Reading a nanobody's predicted grip on citrate synthase

The target is citrate synthase from a Synergistales bacterium, possibly one domain of it: MVVRSSEPTYVAPNRLVLDGEDITSWIERASPAELWFRMIQGRAPQPVEVRVFNAILCAMADHGSTPPSTQAARLVASTGSGVHCALAAGMMAFGEHHAGAIEKAMGFFEEINQSGRKPSEVVMEILAERRKIPGFGHRYHTKDPRVEPLVRLGKNLPNTTFLEMFLEMERALRNLKGINGNIDGVSGALLLDMGFVKEAGRAVFFAGRLPGMVSWIIKEIYSGYFKPYKLCLDAKGA
The starting binder is a nanobody, numbered sequentially along its chain: DVQLVESGGGLVQPGGSLRLSCAASESYISGHLMAWYRQGPGEQRELVAVIGSSGNPVYADSVKGRFTISRDNAKNMVYLLMSNLRPEDTAVYYCNRRRLRPWGQGTQVTVSS

Co-folded model of the target and the binder:
């Protein structure tokens, strides 16, 4: 344990101190975004960092009923399992092909930054191999509505190195292929600018999505059984 | 041990055309992305065109619609057909695999009014 953010919670009779401050201060004045930032990063956030981190969590809150994680959570809930079991099932569905794009985008931005290569040239090379770039493009949104508000807020951060890289890559992709950035790209860039390691990107996605997943679980509990193969089974009555 | 030999440069009037060639050592280009770069007087070397391992081309905005990159893997050759040349296209042109060393000598293209 070498990270200062891991300083232990102090517990004594009638006293609880979290990250060096009495629990009453946290309860009365803090937002979850401020506290989560502190716990993950091991440092106090600046006010603008709290606003940006909060905005990232809000942007991830829900994306409808169809994500694999939401479907897994609803399926387990539909069998009468508890909310905690349904949440665990949903979180287990966060694999390489779901919720991994933010971490991949962060790693990719770090590689470009470390290499000193011009981001637009890297974009050209990847497109020449007909490969996609993590953090850009969206199946349903030609222009992801979550990106512009996060860019606007993120411009006020004290460090914008990765945000500027994201914007340069977006301009290149837009000019070459009409592709715009997505929530994973902009969020990954902002998290890097605030000092998050790429491995934290998936955890931030989980934290942001959790309320939406709880909402779908509760709806499932009160709406009867979930039957994911209904259309495939209607001809056989199974 | 890998050698890249660029050729086909020269002096040309604005609006003219040139075809650059890049001869590579055996097996250097097959299966690999290849690119043309240029370096103008007092400028940094910049990427102008890329061709993927499967032949898919991508161009910088400054040359899009005027330049055509192509490859012949059987002959270990990469080409750059330059049309409608402008004075700002004046540079030494190099081919390479994603800025890998070593660089060839390049071929000078001069577009003079």
């Amino acid at each position: 344990m070498v990270v200062r953010s891991s300083e232990p919670t102090y517990v004594a009779p009638n006293r609880l101190v979290l990250d060096g401050e009495d629990i009453t201060s946290w309860i009365e004045r803090a937002s979850p975004a401020e506290l989560w930032f502190r716990m993950i990063q091991g440092r106090a956030p600046q006010p603008v960092e709290v606003r940006v981190f909060n905005a990232i969590l809000c942007a991830m809150a829900d994306h409808g009923s169809t994500p694999p994680s939401t479907q897994a959570a609803r399926l387990v809930a539909s069998t009468g399992s508890g909310v905690h079991c349904a949440l665990a099932a949903g979180m287990m569905a966060f694999g390489e092909h779901h919720a991994g794009a933010i971490e991949k985008a962060m790693g990719f931005f770090e590689e470009i930054n470390q290499s000193g290569r011009k981001p637009s040239e890297v974009v050209m090379e990847i497109l020449a191999e007909r490969r996609k770039i993590p953090g850009f493009g969206h199946r349903y949104h030609t222009k992801d509505p979550r990106v512009e508000p996060l860019v606007r807020l993120g411009k006020n951060l004290p460090n914008t190195t990765f945000l500027e890289m994201f914007l340069e890559m977006e301009r290149a992709l837009r000019n070459l292929k009409g592709i715009n950035g997505n929530i994973d790209g902009v969020s990954g860039a902002l998290l890097l600018d605030m000092g998050f390691v790429k491995e934290a990107g998936r955890a931030v996605f989980f934290a942001g999505r959790l309320p939406g997943m709880v909402s779908w679980i509760i709806k499932e509990i009160y709406s009867g059984y979930f039957k994911p193969y209904k259309l495939c089974l209607d001809a056989k009555g199974a | 041990d890998v050698q890249l030999v660029e050729s086909g440069g020269g002096l040309v009037q604005p609006g003219g055309s040139l075809r650059l060639s890049c001869a590579a050592s055996e097996s250097y280009i097959s299966g690999h992305l290849m690119a043309w770069y240029r370096q103008g007087p007092g400028e940094q070397r910049e990427l102008v065109a890329v061709i993927g391992s499967s032949g898919n081309p991508v161009y910088a905005d400054s040359v899009k619609g005027r330049f055509t990159i192509s490859r012949d893997n059987a002959k270990n050759m990469v080409y750059l057909l330059m049309s409608n040349l402008r004075p700002e296209d004046t540079a030494v042109y190099y081919c390479n695999r994603r800025r890998l060393r070593p660089w060839g000598q390049g071929t000078q293209v001069t577009v003079s009014s």
Every structure and every binding outcome discussed here is computed, not measured in an experiment.

1. Q: Take L33T + I51F. Leu33, in CDR1 of the binder, packs against Glu125 and Glu129 of the target, while Ile51, in CDR2, only grazes the target's Ala128. What is the predicted binding consequence of this variant?
A: Decline, and a large one in the prediction. The model no longer places either new side chain with confidence, so there are no new contacts to read. One likely reason is that Thr33 is smaller and more polar than leucine and offers less greasy surface for packing. The larger Phe51 arrives at the same time, so the blame cannot be divided. The starting design remains the best design so far.

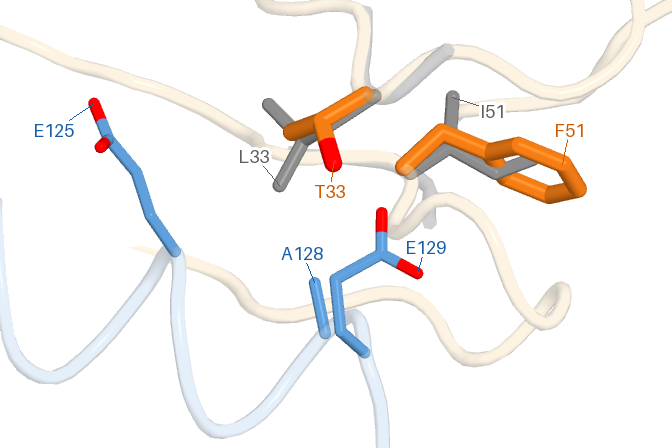
L33T + I51F laid onto the earlier design's pose, with the old side chains gray, the new ones orange and target residues Glu125, Ala128 and Glu129 blue. Only one of the repeated predictions is pictured each time, with dashes for its possible hydrogen bonds; the text counts only contacts that most of the models share.

2. Q: Now assume L33E + G52N is introduced. Leu33 is again the residue packed on target Glu125 and Glu129; Gly52, in CDR2, has no side chain and makes only slight contact with target Ala128 and Glu129. Is binding to the target predicted to drop?
A: Yes, it is predicted to drop a long way. Neither Glu33 nor Asn52 gets a reliable position in the model. The charges suggest a reason: Glu33 would bring a negative charge to a spot already lined by two negative target residues, and like charges repel. What Asn52 adds to the loss cannot be told from this variant. The best design so far is unchanged.

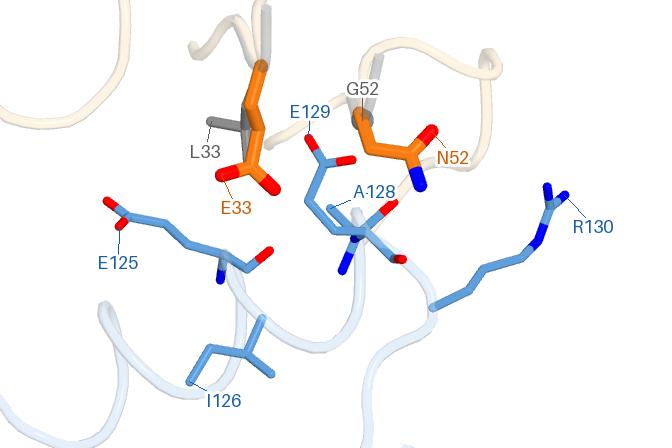
L33E + G52N laid onto the earlier design's pose, near target residues Glu125, Ala128, Glu129 and Arg130.

3. Q: Consider V50P + G52L + V58I, all in CDR2. Val50 packs on target Met124 and Ala128. Val58 sits in a greasy patch made by target Met124, Leu127, Ala128 and Leu176. Gly52 lightly meets Ala128 and Glu129. Is this variant predicted to be a poorer binder than the best design so far?
A: Yes, a much poorer binder by prediction. None of the three new side chains is placed with confidence. Proline restricts the backbone, which may disturb the loop at position 50, but with three changes made together this stays an inference. The starting design is still the one to beat.

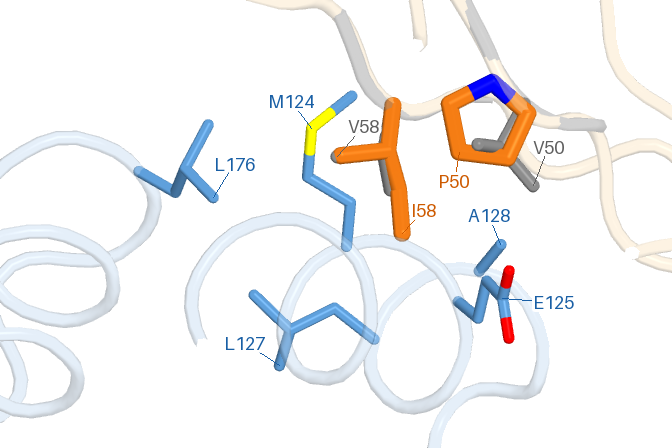
V50P and V58I laid onto the earlier design's pose, near target residues Met124, Leu127, Ala128 and Leu176.

4. Q: Next comes S54D + Y59F. Ser54, in CDR2, hydrogen-bonds to target Arg130. Tyr59, also in CDR2, lightly touches target Met124 and Leu176. How does the predicted affinity change?
A: Predicted affinity rises. Asp54 now packs on Arg130 and forms a salt bridge with it, and Phe59 keeps the same light touch that Tyr59 had. Elsewhere, the binder's Lys64 gains a hydrogen bond to the backbone of target Asn175. A likely reason is that a negative side chain suits a positive arginine better than a neutral serine does, though the two changes are not separated. This variant becomes the best design so far, so Asp54 and Phe59 are carried forward.

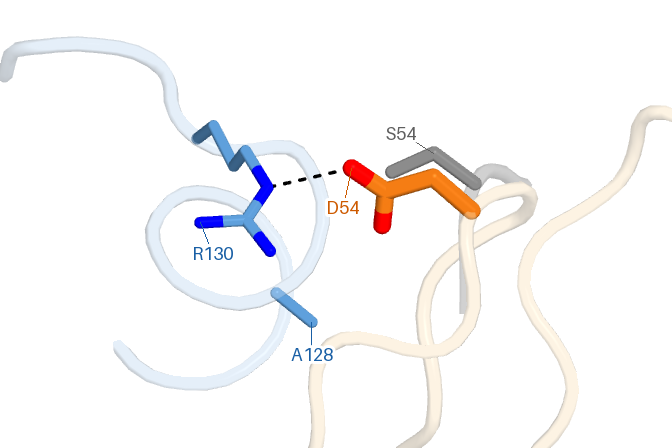
S54D beside target residues Ala128 and Arg130.

5. Q: Try D54Q + V58A on that design. Asp54 holds target Arg130 through packing and a salt bridge; Val58 fills the patch of Met124, Leu127, Ala128 and Leu176. Does the variant make the modelled association less stable?
A: Yes, the association is predicted to become much less stable. Gln54 has no steady contact with the target, and Ala58 reaches only Met124. The binder's Asn56 also shifts: its side chain gives up hydrogen bonds to the backbone of target Leu127 and Ala128 and bonds to Arg130 instead. Plausibly, glutamine lacks the charge and alanine lacks the bulk that these two places use. Asp54 and Val58 stay.

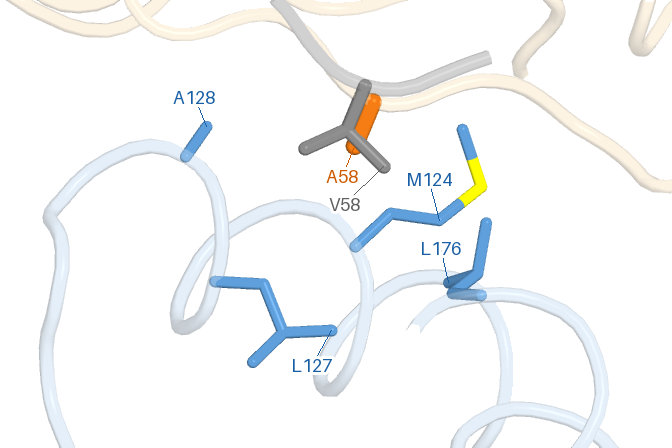
V58A near target residues Met124, Leu127, Ala128 and Leu176.

6. Q: What does G52F + R98H do to how well the binder is predicted to recognise the target? Gly52 slightly touches target Ala128. Arg98, in CDR3, packs on target Glu125 and makes a salt bridge with Glu129.
A: Recognition suffers badly in the prediction. The model gives no trustworthy position for Phe52 or His98. Histidine is shorter than arginine and mostly uncharged at neutral pH, so it probably answers the acidic residues less well. Phe52 puts a large ring where there was no side chain, and its share of the loss is unknown. The best design so far stands.

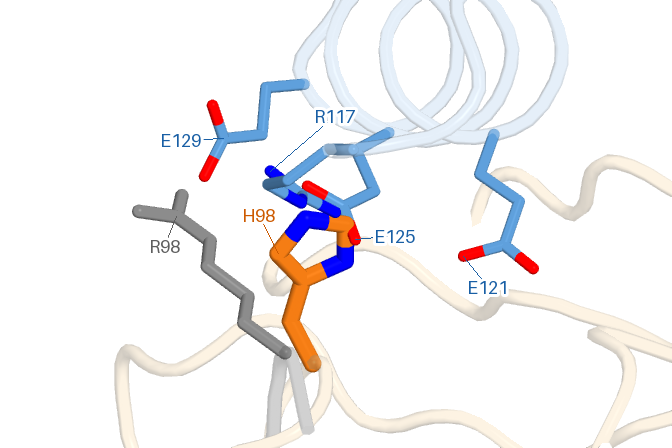
R98H laid onto the earlier design's pose, near target residues Arg117, Glu121, Glu125 and Glu129.

7. Q: Consider G52Y + R98Q + R99P. Arg98 pairs with target Glu129 and packs on Glu125; its CDR3 neighbour Arg99 forms a salt bridge with target Glu121; Gly52 makes its slight contact with Ala128. What is the predicted consequence for binding?
A: Decline, again predicted to be large. All three replacements lack a dependable position. The variant removes two positive charges that face three negative target residues, which is a reasonable explanation, although Tyr52 may also contribute. Nothing is carried forward.

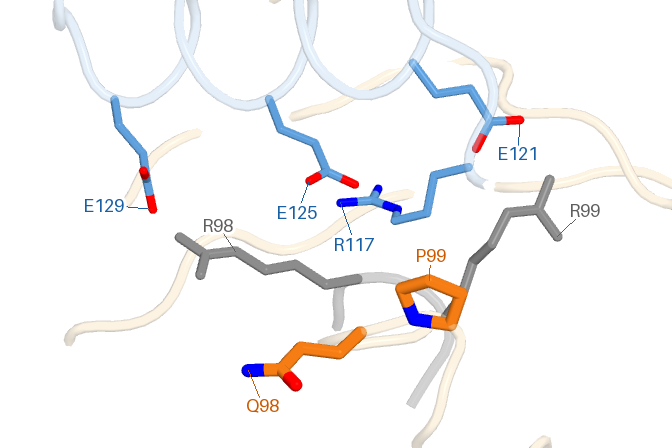
R98Q + R99P laid onto the earlier design's pose, near target residues Arg117, Glu121, Glu125 and Glu129.

8. Q: Assume L33A + D54G + V58I is introduced. Leu33 packs on target Glu125 and Glu129, Asp54 is bound to Arg130, and Val58 occupies its four-residue greasy patch. Is binding predicted to drop?
A: Yes, it is predicted to drop. Ala33 packs only on Glu129, though its backbone now hydrogen-bonds there. Gly54 has no steady target contact. Ile58 keeps every contact valine had. Asn56 gains a hydrogen bond to Arg130, but the backbone hydrogen bond from the binder's Leu47 to target Glu121 disappears, as does the one from Lys64 to Asn175. The likeliest losses are leucine's bulk and aspartate's charge; on contacts alone, Ile58 looks harmless. The best design so far keeps its place.

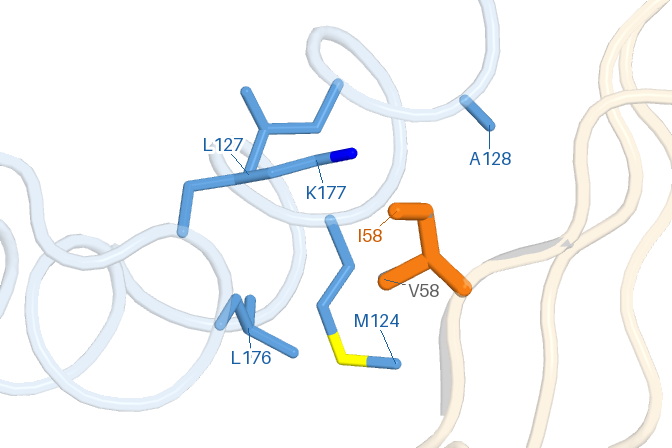
V58I near target residues Met124, Leu127, Ala128 and Leu176.

9. Q: Is D54W + N56H predicted to be a poorer binder than the best design so far? Asp54 has its salt bridge with target Arg130. Asn56, in CDR2, packs on Arg130, and its side chain hydrogen-bonds to the backbone of target Leu127 and Ala128.
A: Yes, a poorer binder by prediction. Trp54 finds no steady contact, and His56 still packs on Ala128 and Arg130 but without the hydrogen bonds to the backbone. Tryptophan is large but carries no charge to pair with arginine, which may explain part of the loss. Asp54 and Asn56 remain.

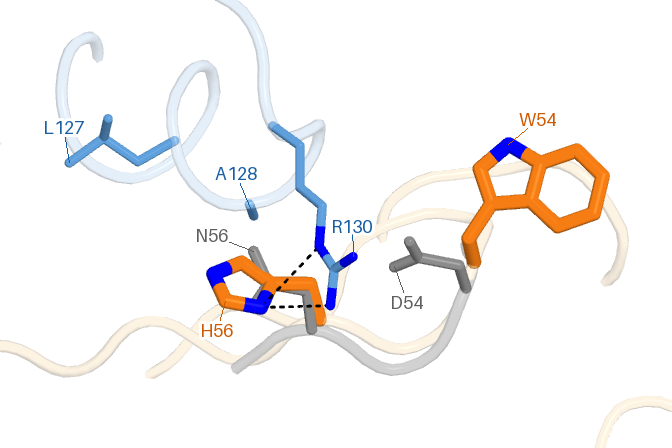
D54W + N56H near target residues Leu127, Ala128 and Arg130.

10. Q: How does predicted affinity change with I51V + G52R + V58A? Ile51 has no steady target contact in the current design, Gly52 just reaches Ala128, and Val58 packs on Met124, Leu127, Ala128 and Leu176.
A: Predicted affinity falls sharply. None of the new side chains can be located with confidence. Arg52 is long and charged where glycine had no side chain, and Ala58 is smaller than valine, so crowding and lost packing are both possible reasons. The best design so far does not change.

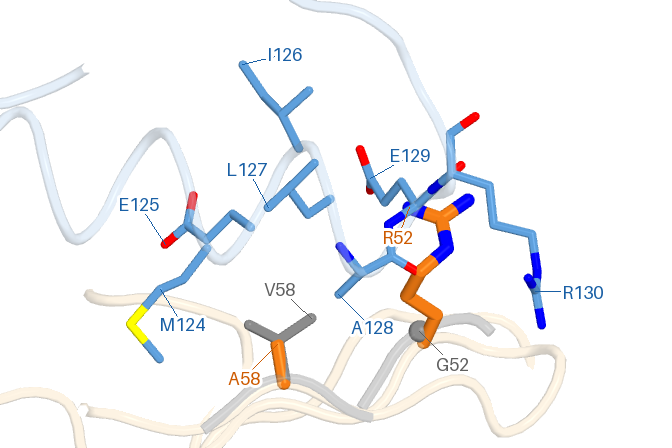
G52R + V58A laid onto the earlier design's pose, near target residues Met124, Leu127, Ala128 and Glu129.

11. Q: Does V58L + F59M + R98Y make the modelled association less stable? Val58 is in the greasy patch, Phe59 brushes Met124 and Leu176, and Arg98 engages Glu125 and Glu129.
A: Yes, the association is predicted to be far less stable. The model is unsure of all three new side chains. Tyrosine has no positive charge to offer the two glutamates, a likely part of the problem, but Leu58 and Met59 change the neighbouring greasy contacts too. All three original residues are kept.

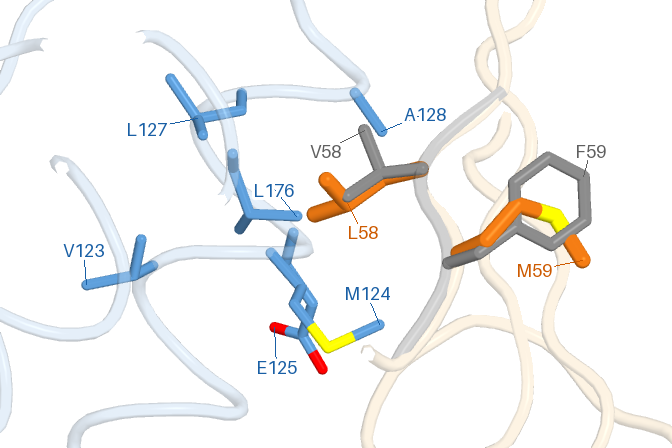
V58L + F59M laid onto the earlier design's pose, near target residues Met124, Leu127, Ala128 and Leu176.

12. Q: What about I29F + S30K + F59Y? Ile29 and Ser30, in CDR1, have no steady contact with the target. Phe59 has its light touch on Met124 and Leu176, and this change restores the tyrosine of the starting design. How is recognition of the target predicted to respond?
A: Recognition improves in the prediction. Yet Phe29 and Lys30 still make no steady contact, and Tyr59 touches the same two residues as before. Elsewhere, Lys64 loses its hydrogen bond to Asn175, and Arg98 comes close to target Arg131, a like charge. The contacts therefore do not explain the gain, and no single change can be credited. This variant becomes the best design so far, carrying Phe29, Lys30 and Tyr59 along with Asp54.

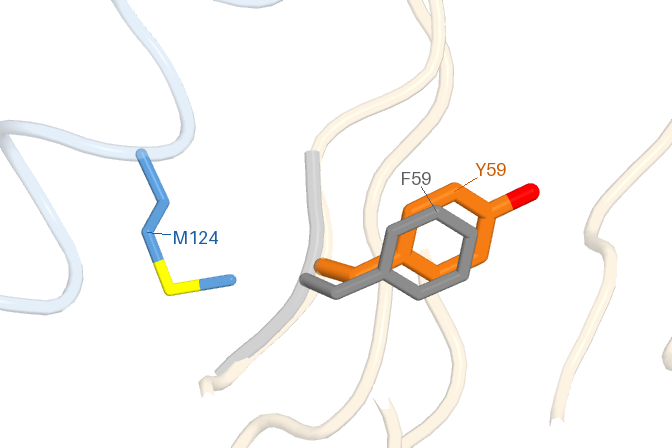
F59Y near target residue Met124.

13. Q: What is the predicted binding consequence of L33V + V50I + N56D? Leu33 packs on target Glu125 and Glu129, Val50 on Met124 and Ala128, and Asn56 on Ala128 and Arg130, with side-chain hydrogen bonds to the backbone of Leu127 and Ala128.
A: Decline, with a large predicted loss. None of the three replacements has a well-defined place in the model. Valine is smaller than leucine and isoleucine larger than valine, so altered packing is a fair guess, while Asp56 adds a negative charge in place of a neutral amide. The variant cannot rank these effects. The best design so far holds.

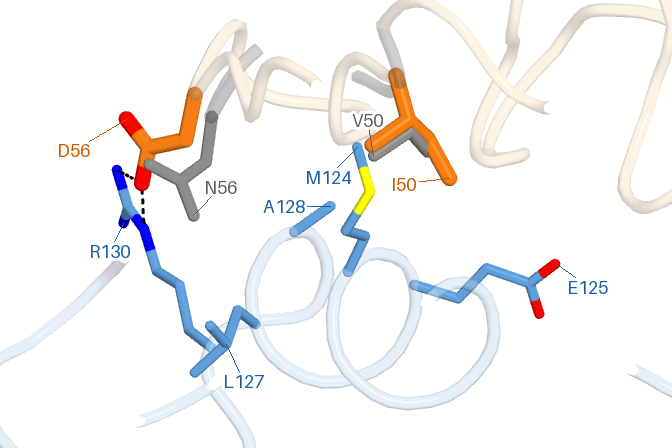
V50I + N56D near target residues Met124, Leu127, Ala128 and Arg130.

14. Q: Assume G52R + Y59L is introduced. Gly52 barely meets Ala128, and Tyr59 lightly touches Met124 and Leu176. Is binding predicted to drop?
A: Yes, it is predicted to drop heavily. Neither Arg52 nor Leu59 is positioned reliably. Arg52 again brings bulk and charge to a place that had no side chain, and Leu59 removes an aromatic ring; either could matter. The best design so far is retained.

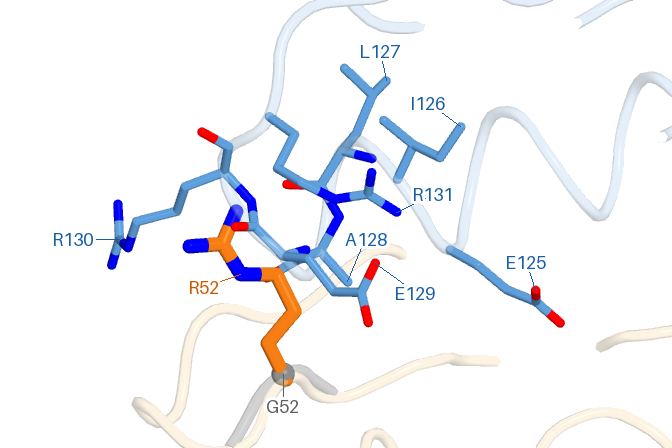
G52R laid onto the earlier design's pose, near target residues Ala128, Glu129, Arg130 and Arg131.

The best design overall is the one from the twelfth variant, which differs from the start by I29F + S30K + S54D: DVQLVESGGGLVQPGGSLRLSCAASESYFKGHLMAWYRQGPGEQRELVAVIGSDGNPVYADSVKGRFTISRDNAKNMVYLLMSNLRPEDTAVYYCNRRRLRPWGQGTQVTVSS

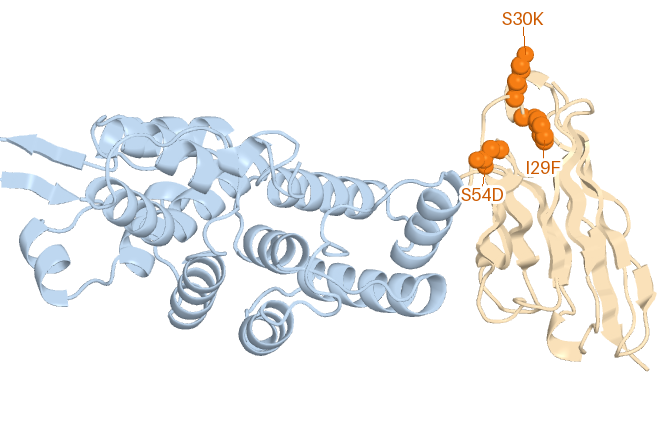
The whole final complex, with the target pale blue, the binder pale orange and the side chains that differ from the start shown as orange spheres.

What, then, does this target want from a binder? The predictions favor a greasy centre with charged partners around it. Leu33 and Val50 supply packing, and every replacement tried at either position comes with a predicted loss. Val58 fills the patch of Met124, Leu127, Ala128 and Leu176; alanine loses contacts there, while isoleucine can keep them, so isoleucine remains an open question.

Around that centre, charge should be matched. Asp54 suits target Arg130, and glutamine, glycine and tryptophan all lose that contact. Arg98 and Arg99 face target Glu121, Glu125 and Glu129, so positive side chains are favored, although Arg98 also lies near Arg117 and Arg131. Asn56 is worth keeping for its hydrogen bonds to the target's backbone. Position 59 accepts tyrosine or phenylalanine.

The predictions advise against a negative charge at position 33, and against any side chain at position 52, where all five kinds tried appear only in variants with large predicted losses. Most of these lessons come from changes made together, so they are leanings rather than proofs, and the benefit that arrives with Phe29 and Lys30 is still unexplained.